# Reviewing a minibinder for a type I restriction-modification specificity domain

The site on this bacterial type I restriction-modification DNA specificity domain poses a problem of chemical matching. Aromatic and aliphatic side chains lie among charged and polar ones, so a helical binder has to cover greasy surface without stranding polar groups.

Target sequence: MEQWKQYKLGELITLNSGGTPDKSNKSYWGGDIPWISAKFMYDDYLYSSELKISQEGLDNGSRLAPKGSILLLTRGSGLFNHIPVCYVMKDLAYNQDVKCIESNNKELVSTKFLFYWLMGNKNSIGAILETTGIGAGKIDTNRLKDIRISLPPKEYQQALIGFAESIMHKIELNRRINDNLKLIA

Starting binder, 89 residues: MSVAALREFARKLFEMMKRTKDEDAIFYFAQFKNMIKSLKKKLKEQIEENRDDDDEDDEVLEEMLEAIEIMLEEIEERLEKLRRRRRRR

A model of the two together, with the target as the first chain:
């Protein structure tokens, strides 16, 4: 049986920046592709957003985060209060303040394990939080990649994922029921 | 879900602790503890949201919380024992 091993986070991930399509070009905005900014990063699971872009907008000014990836907010004043880490439930686009993270070696670690690791280890991310010249928070990409992570054997990664998913699924069902009851009342 | 899934996870975690050198166990299982604590926090937040409603159909959430708290207490006890052994050496 393999044992735990330590890695730098950067050894395990790809990390991509998003973008903002030219806002003066109306053909880029609207359409069916949710476009994520810090404003929409309060839920653990991301399905959509109010603001959307077209395929042309995506192709000419943004980047797609595929279903099953992670979005991490890396710039913004809100970072001093809360560091958003979100799992992507449907293909969506994202702006330049957001990073998309995926496992680069799925034989070693799944993206979903990395999601729960990041959720649980926000203190490690908070420790590298910086202040820009205008007072907003910033997470430096190189320092993020240098954070150390310990991986158990995949069997235990899968067990943790199953455990976490049971809890989070029940929480999501409960939230949906409560929202519907408030609307009916 | 269930309490059964939590018990299975706990058994696997404690088996790993037995096979891991003491100094490595302290480091590795502190990170694992943090992951479990984050899930506990989310569960507590959902239960708190429910207390303001008449809807009390989340007994499963409360059972999960109790099981997680017991598991975290056991993890902390084992980590403290490992830390005491490391200090003596």
């Amino acid at each position: 049986m393999e044992q735990w091993k330590q890695y730098k986070l950067g050894e395990l991930i790809t990390l991509n920046s998003g973008g903002t399509p030219d806002k003066s070009n109306k053909s880029y905005w609207g359409g069916d592709i949710p476009w994520i900014s810090a404003k929409f990063m309060y839920d653990d699971y991301l399905y959509s957003s109010e603001l959307k872009i077209s395929q042309e907008g995506l192709d000419n000014g943004s980047r797609l985060a595929p279903k099953g990836s992670i979005l991490l907010l890396t710039r913004g004043s809100g970072l001093f209060n809360h560091i958003p880490v979100c799992y992507v439930m449907k293909d969506l686009a994202y702006n330049q303040d957001v990073k998309c993270i995926e496992s680069n070696n799925k034989e070693l670690v799944s993206t979903k394990f990395l999601f729960y690791w990041l959720m649980g280890n926000k203190n490690s991310i908070g420790a590298i939080l910086e202040t820009t010249g205008i007072g907003a928070g910033k997470i430096d990409t190189n320092r993020l990649k240098d954070i150390r992570i310990s991986l158990p054997p995949k069997e235990y990664q899968q067990a943790l994922i199953g455990f976490a998913e049971s809890i989070m699924h029940k929480i999501e069902l409960n939230r949906r029921i409560n929202d519907n009851l408030k609307l009916i009342a | 879900m269930s309490v059964a899934a939590l018990r299975e996870f706990a058994r696997k975690l404690f088996e790993m602790m037995k096979r891991t050198k003491d100094e490595d166990a302290i480091f590795y299982f502190a990170q694992f503890k943090n992951m479990i604590k984050s899930l506990k926090k989310k569960l507590k937040e959902q239960i708190e949201e429910n207390r303001d409603d008449d809807d009390e159909d989340d007994e499963v959430l409360e059972e999960m919380l109790e099981a997680i708290e017991i598991m975290l207490e056991e993890i902390e006890e084992r980590l403290e024992k490992l830390r005491r052994r490391r200090r003596r050496r």

All structures were modelled, and every verdict on binding is a prediction drawn from the modelled interface, not a measurement. Each mutant was built on the current lead and compared with it. Replacements always refer to the binder, and the partners they touched belong to the target.

## 1. E15L, T20K and D57N

E15, T20 and D57 only grazed target Y156, W4 and N174, respectively. Computed binding held level, and the starting design remained the current lead. K20 packed against target W4 and hydrogen-bonded to its backbone, while L15 and N57 had little or no contact. These positions seemed peripheral.

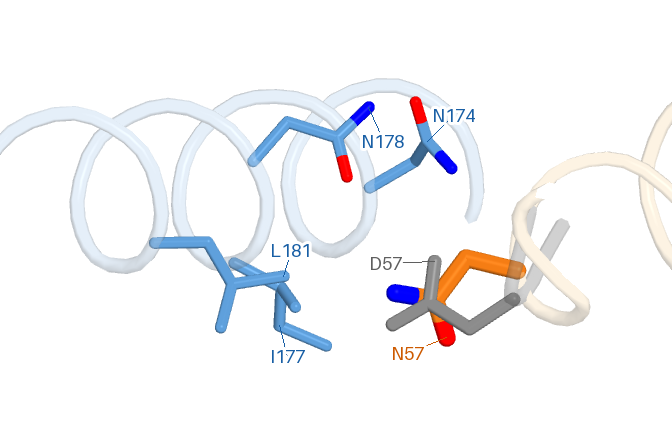
D57N near target N174, I177, N178 and L181, with the old side chain gray, the new one orange and target residues blue. Here and below, any dashes link polar atoms that lie close in one sampled model; a bond that most other predictions lack is treated as absent in the text.

## 2. Q31M, F32L and L43M

Q31 had hydrogen-bonded to target W117 and S150, F32 had nestled among W4, F113, P152 and L160, and L43 had touched I171. Computed binding went down. M31 lay against W117 and L160 without those hydrogen bonds, L32 met only F163, and M43 added I167. Losing the polar bonds, the aromatic ring or both probably contributed.

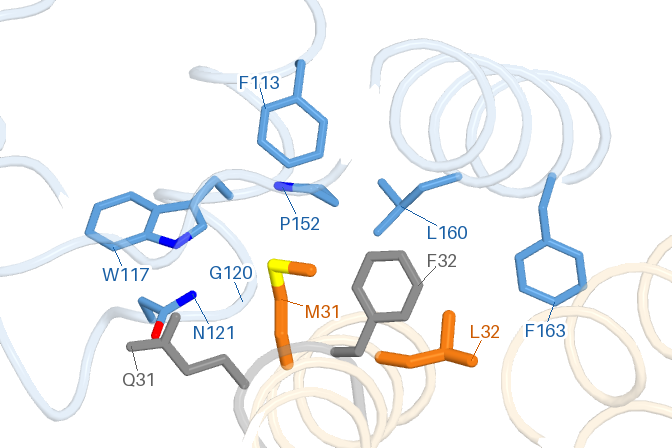
Q31M and F32L with target F113, W117, P152, L160 and F163.

## 3. Y28F and F29M

Both original rings had rested on target W4, with Y28 also reaching Q6 and S150. Computed binding hardly moved, so the current lead stayed. F28 kept W4 and S150 and traded Q6 for P152, while M29 had no stable partner. Neither the hydroxyl at 28 nor the ring at 29 appeared essential.

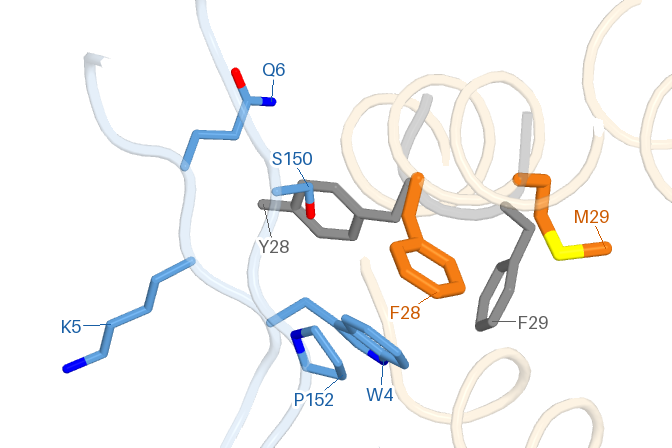
Y28F and F29M beside target W4, Q6, S150 and P152.

## 4. Q31T, M64Y and I68Y

Q31 had bonded to target W117 and S150, while on the third helix M64 had touched I167 and I68 both F163 and I167. Computed binding fell sharply. The binder shifted, T31 bonded to N121 instead, and both tyrosines still met I167. Threonine may have been too short for glutamine's partners, or the rings too bulky for the original fit.

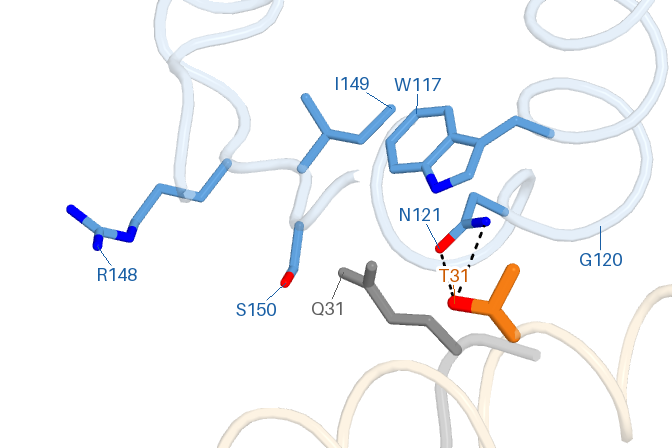
Q31T near target W117, N121 and S150.

## 5. L39K and K42V

L39 had covered target F163, A164, I167 and M168. K42 had formed a salt bridge with D44 and leaned on M119 and M168. This mutant's computed binding went far down. In a shifted pose, K39 took over the bridge and V42 touched I171. Putting a charge where leucine had covered nonpolar surface probably hurt.

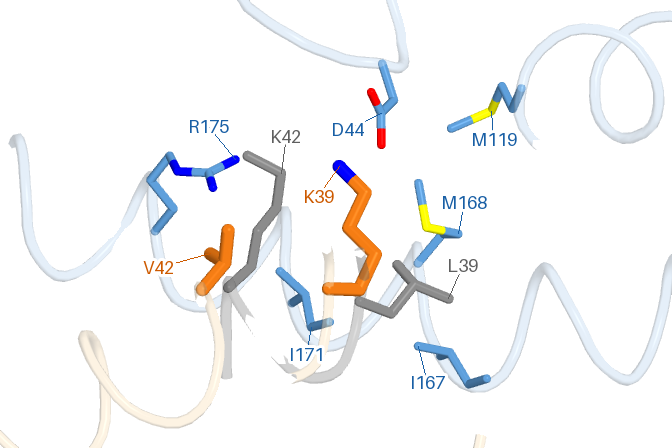
L39K and K42V with target D44, I167, M168 and I171, the old binder overlaid on the new pose.

## 6. L39Q and K42M

These replacements again removed the leucine from the target's F163 patch and the lysine from D44. Down went computed binding, though less steeply. Q39 kept most of leucine's partners, and M42 lay against M119, M168 and I171. A polar amide on greasy surface and the missing salt bridge were both plausible costs.

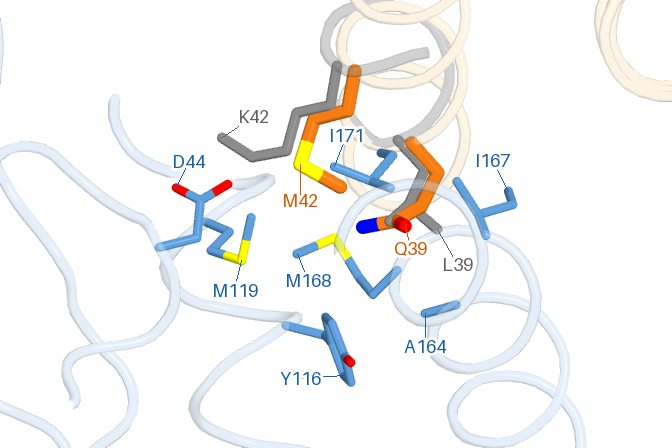
L39Q and K42M among target D44, M119, A164, I167, M168 and I171.

## 7. D55T and M71Q

Loop residue D55 had brushed target I177 and N178, and M71 had touched F163. There was no appreciable change in computed binding, and neither replacement was kept. Both new side chains lacked lasting target contacts, suggesting that M71 had contributed little.

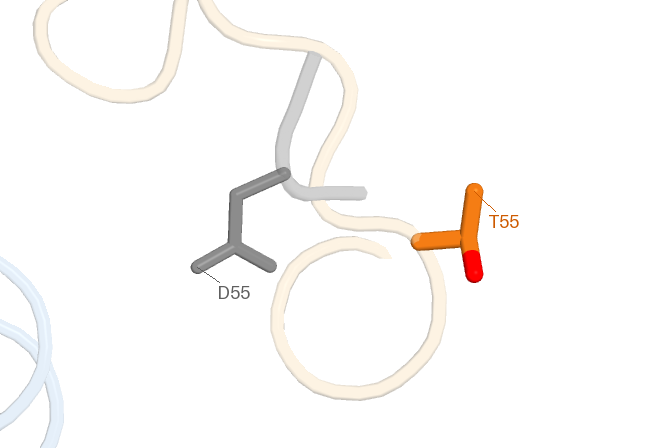
D55T, with the old binder overlaid on the new pose and no target residue near enough to draw.

## 8. R19P and F29Y

R19 had skimmed target Y156, and F29 had rested on W4. Computed binding stayed about the same, as did the current lead. P19 grazed W4, Y29 had no settled contact, and binder K12 lost its salt bridge to target E155. That bridge looked dispensable here.

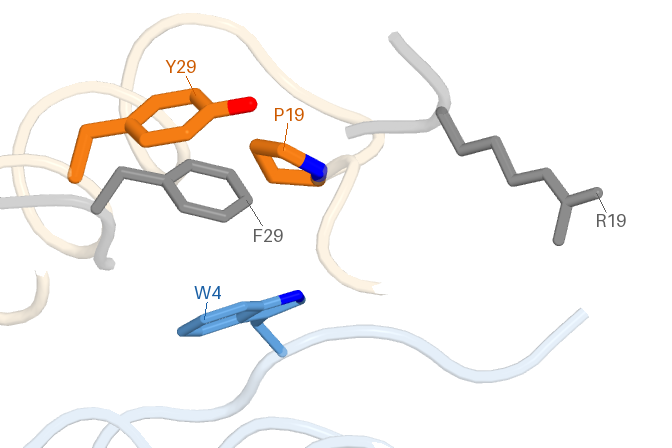
R19P and F29Y near target W4, the old binder overlaid on the new pose.

## 9. R19Q, T20A and Y28W

R19 and T20 had been marginal neighbours of target Y156 and W4, whereas Y28 had lain against W4, Q6 and S150. The replacements left computed binding flat and were set aside. Q19 stayed marginal, A20 touched W4, and W28 met W4 and P152. The larger ring apparently fitted without adding much.

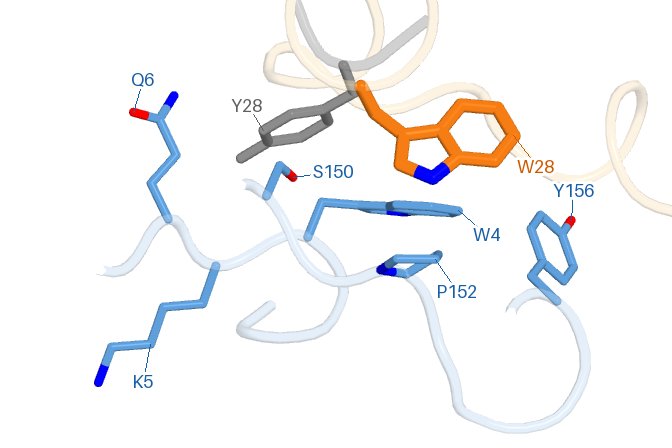
Y28W beside target W4, Q6, S150 and P152.

## 10. A5P, L43V and Q46M

A5 had no regular partner, L43 had touched target I171, and Q46 had packed on I171 and hydrogen-bonded to N174. Computed binding went up, and this mutant became the current lead. P5 met S166, V43 reached I167, and M46 lay across K170 and I171. Nonpolar coverage along this target helix may have outweighed the lost hydrogen bond, although no single replacement could be credited.

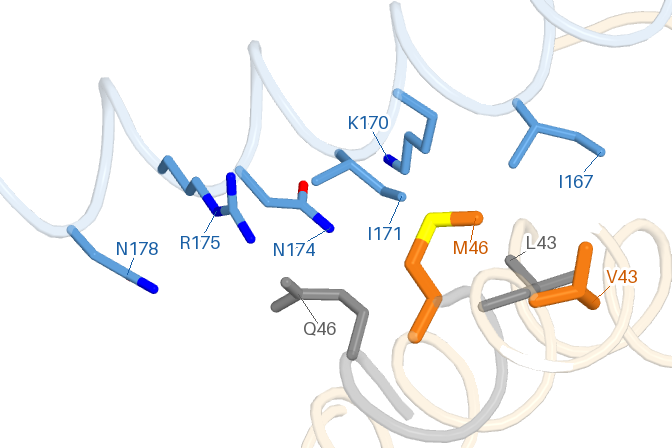
Q46M and L43V along target I167, K170, I171 and N174.

## 11. M1N, M16I and F32A

Binder M1 had touched target K170, M16 had spanned W4 and Y156, and F32 had filled the pocket by F113. A large drop in computed binding followed. N1 and A32 had no stable contacts, and I16 kept only Y156. Emptying the pocket was a likely cause, possibly compounded by the other losses.

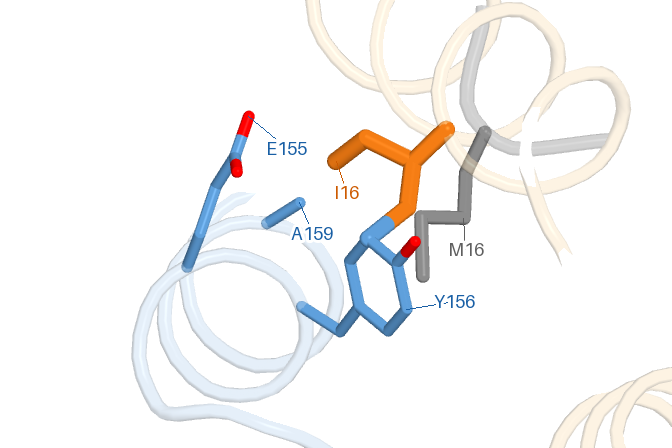
M16I near target E155, Y156 and A159, the old binder overlaid on the new pose.

## 12. L6M and Y28W

L6 had rested on target F163, and Y28 on W4 and S150. Computed binding declined. M6 and W28 kept those same partners, so their direct contacts did not explain the result. Elsewhere, binder F29 left target W4, and binder Q31 left target N121.

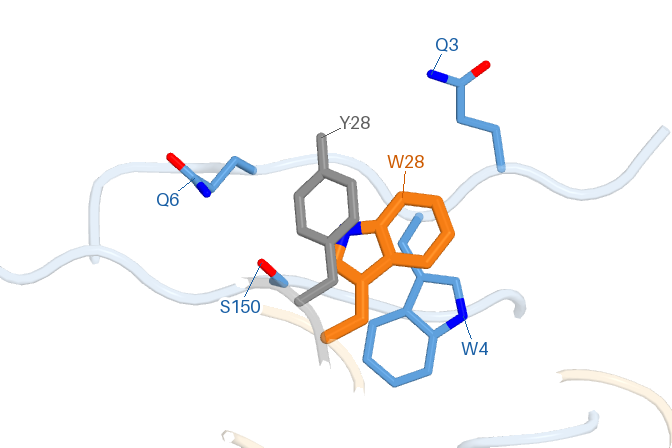
Y28W with target Q3, W4, Q6 and S150.

## 13. F9L, K12D and M64P

F9 had covered target A159, L160 and F163, K12 had paired with E155, and M64 had touched I167. Together the replacements sent computed binding down. L9 and P64 barely reached the target, and D12 had no steady partner. Reduced packing, an acid near E155 and a proline within the third helix could each have contributed.

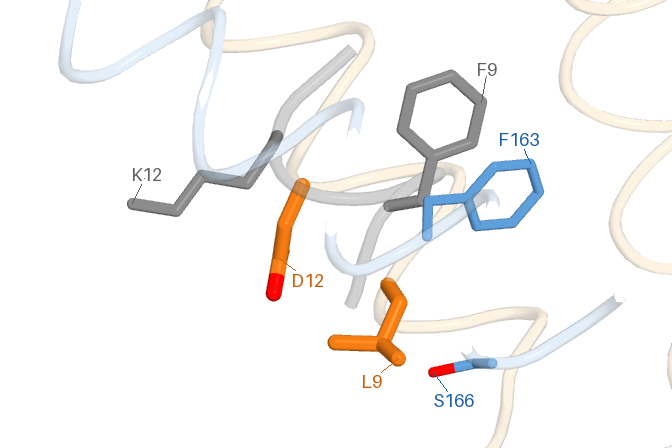
F9L and K12D near target F163 and S166, the old binder overlaid on the new pose.

## 14. F32Y, V43A and M46Q

F32 had occupied the target's F113 pocket, V43 had touched I167, and M46 had covered K170 and I171. Computed binding came out lower. Y32 stayed in the pocket but lost W4, A43 only grazed I171, and Q46 met I171 and N174. Thinner nonpolar coverage at 43 and 46 was one explanation, and a poorly accommodated hydroxyl at 32 another.

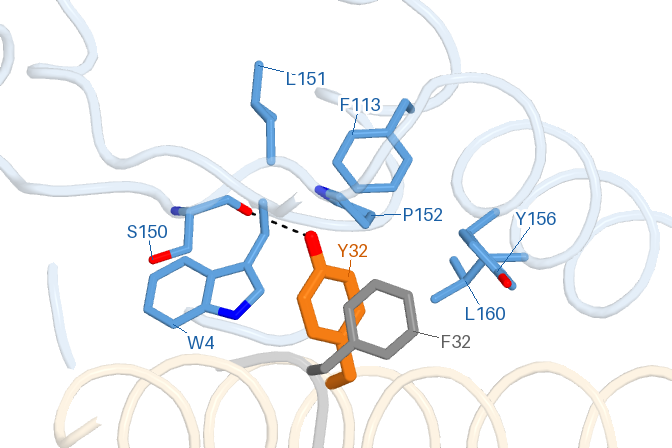
F32Y among target W4, F113, P152 and L160.

## 15. F32Y and M35S

F32 and M35 had shared target F113 and L160, with M35 also reaching Y116 and W117. Computed binding plunged. Y32 retained all of phenylalanine's partners, but S35 scarcely touched anything. That pointed to lost methionine packing, though a cost from the tyrosine could not be excluded.

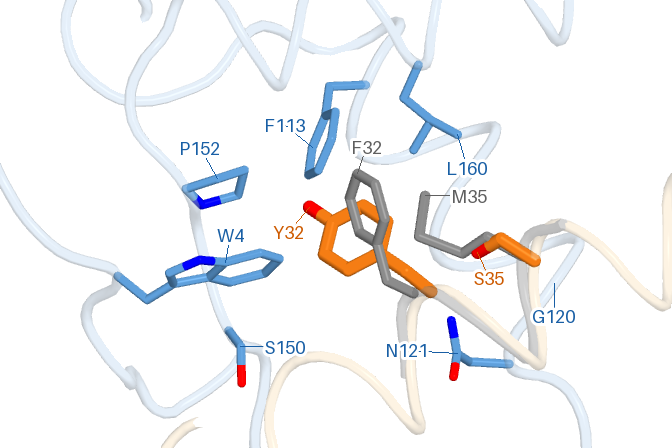
F32Y and M35S with target W4, F113, G120, N121, P152 and L160.

## 16. L6M and K21E

L6 had touched target F163, while loop residue K21 had no consistent partner. Computed binding rose, making this the current lead. M6 still met F163, and E21 stayed off the target. Elsewhere, binder D55 gained a salt bridge to target K170, and binder L39 contacted target I167. Since L6M had also appeared in mutant 12, which went down, the effect may have depended on K21E or been indirect.

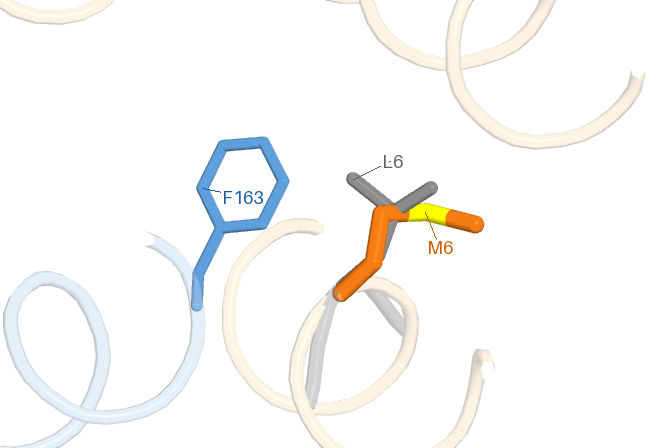
L6M against target F163.

## 17. Y28F, S38W and M46E

Y28 had touched target W4, Q6 and S150, S38 had skimmed M119 and G120, and M46 had covered K170 and I171. The result was a fall in computed binding. F28 exchanged Q6 for P152, W38 spread over D44, Y116, M119 and M168, and E46 bonded to N174 but left K170. Losing methionine's packing may have mattered, and the tryptophan's broad contact did not rescue the mutant.

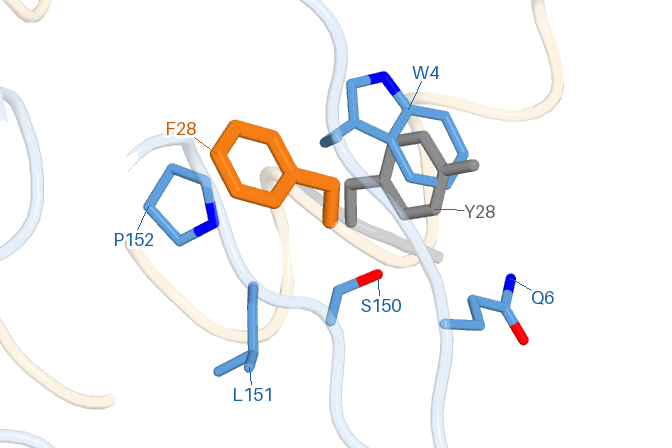
Y28F beside target W4, Q6, S150 and P152.

## 18. S2I, D24A and Y28F

S2 and D24 had only brushed target S166 and Q6, and Y28 had met W4, Q6 and S150. Computed binding went down steeply. I2 and A24 made no lasting contacts, and F28 again swapped Q6 for P152. Y28F had been tolerated in mutant 3, and these small contact changes did not account for so large a loss.

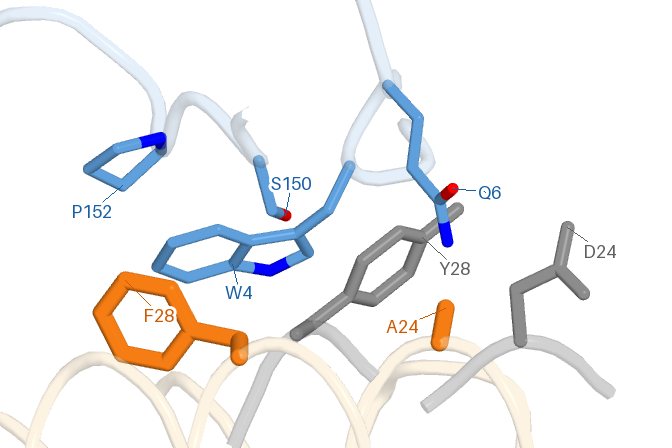
Y28F and D24A near target W4, Q6, S150 and P152.

## The resulting design

Mutant 16 was the best overall, carrying A5P, L6M, K21E, L43V and Q46M. Its computed binding was far above that of the starting design, and its interface was predicted with confidence.

Final binder: MSVAPMREFARKLFEMMKRTEDEDAIFYFAQFKNMIKSLKKKVKEMIEENRDDDDEDDEVLEEMLEAIEIMLEEIEERLEKLRRRRRRR

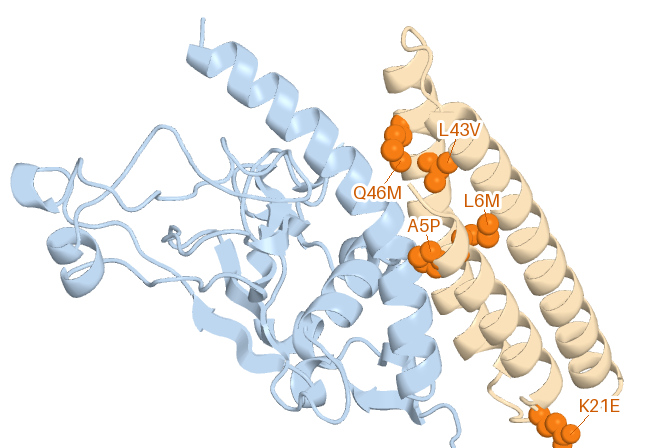
The final complex, with the target pale blue, the binder pale orange and side chains that differ from the start as orange spheres.

## What the target asked of a binder

The predictions favored a nonpolar core along the binder's second helix: F32 among target W4, F113, P152 and L160, M35 against Y116 and W117, and L39 over F163, A164 and I167. V43 and M46 extended this strip to K170 and I171, while binder M6 and F9 flanked target F163. Polar partners were favored at the margins, with binder Q31 bonding to target W117 and the S150 backbone, and binder K42 pairing with target D44.

The models argued against small side chains at binder positions 32 and 35, polar or charged ones at 39, and giving up Q31 or K42. Position 28 accepted other aromatics in some backgrounds, but tyrosine remained the safer choice, while 19, 20 and 29 looked permissive. Because replacements always came in groups, each of these preferences remained an inference.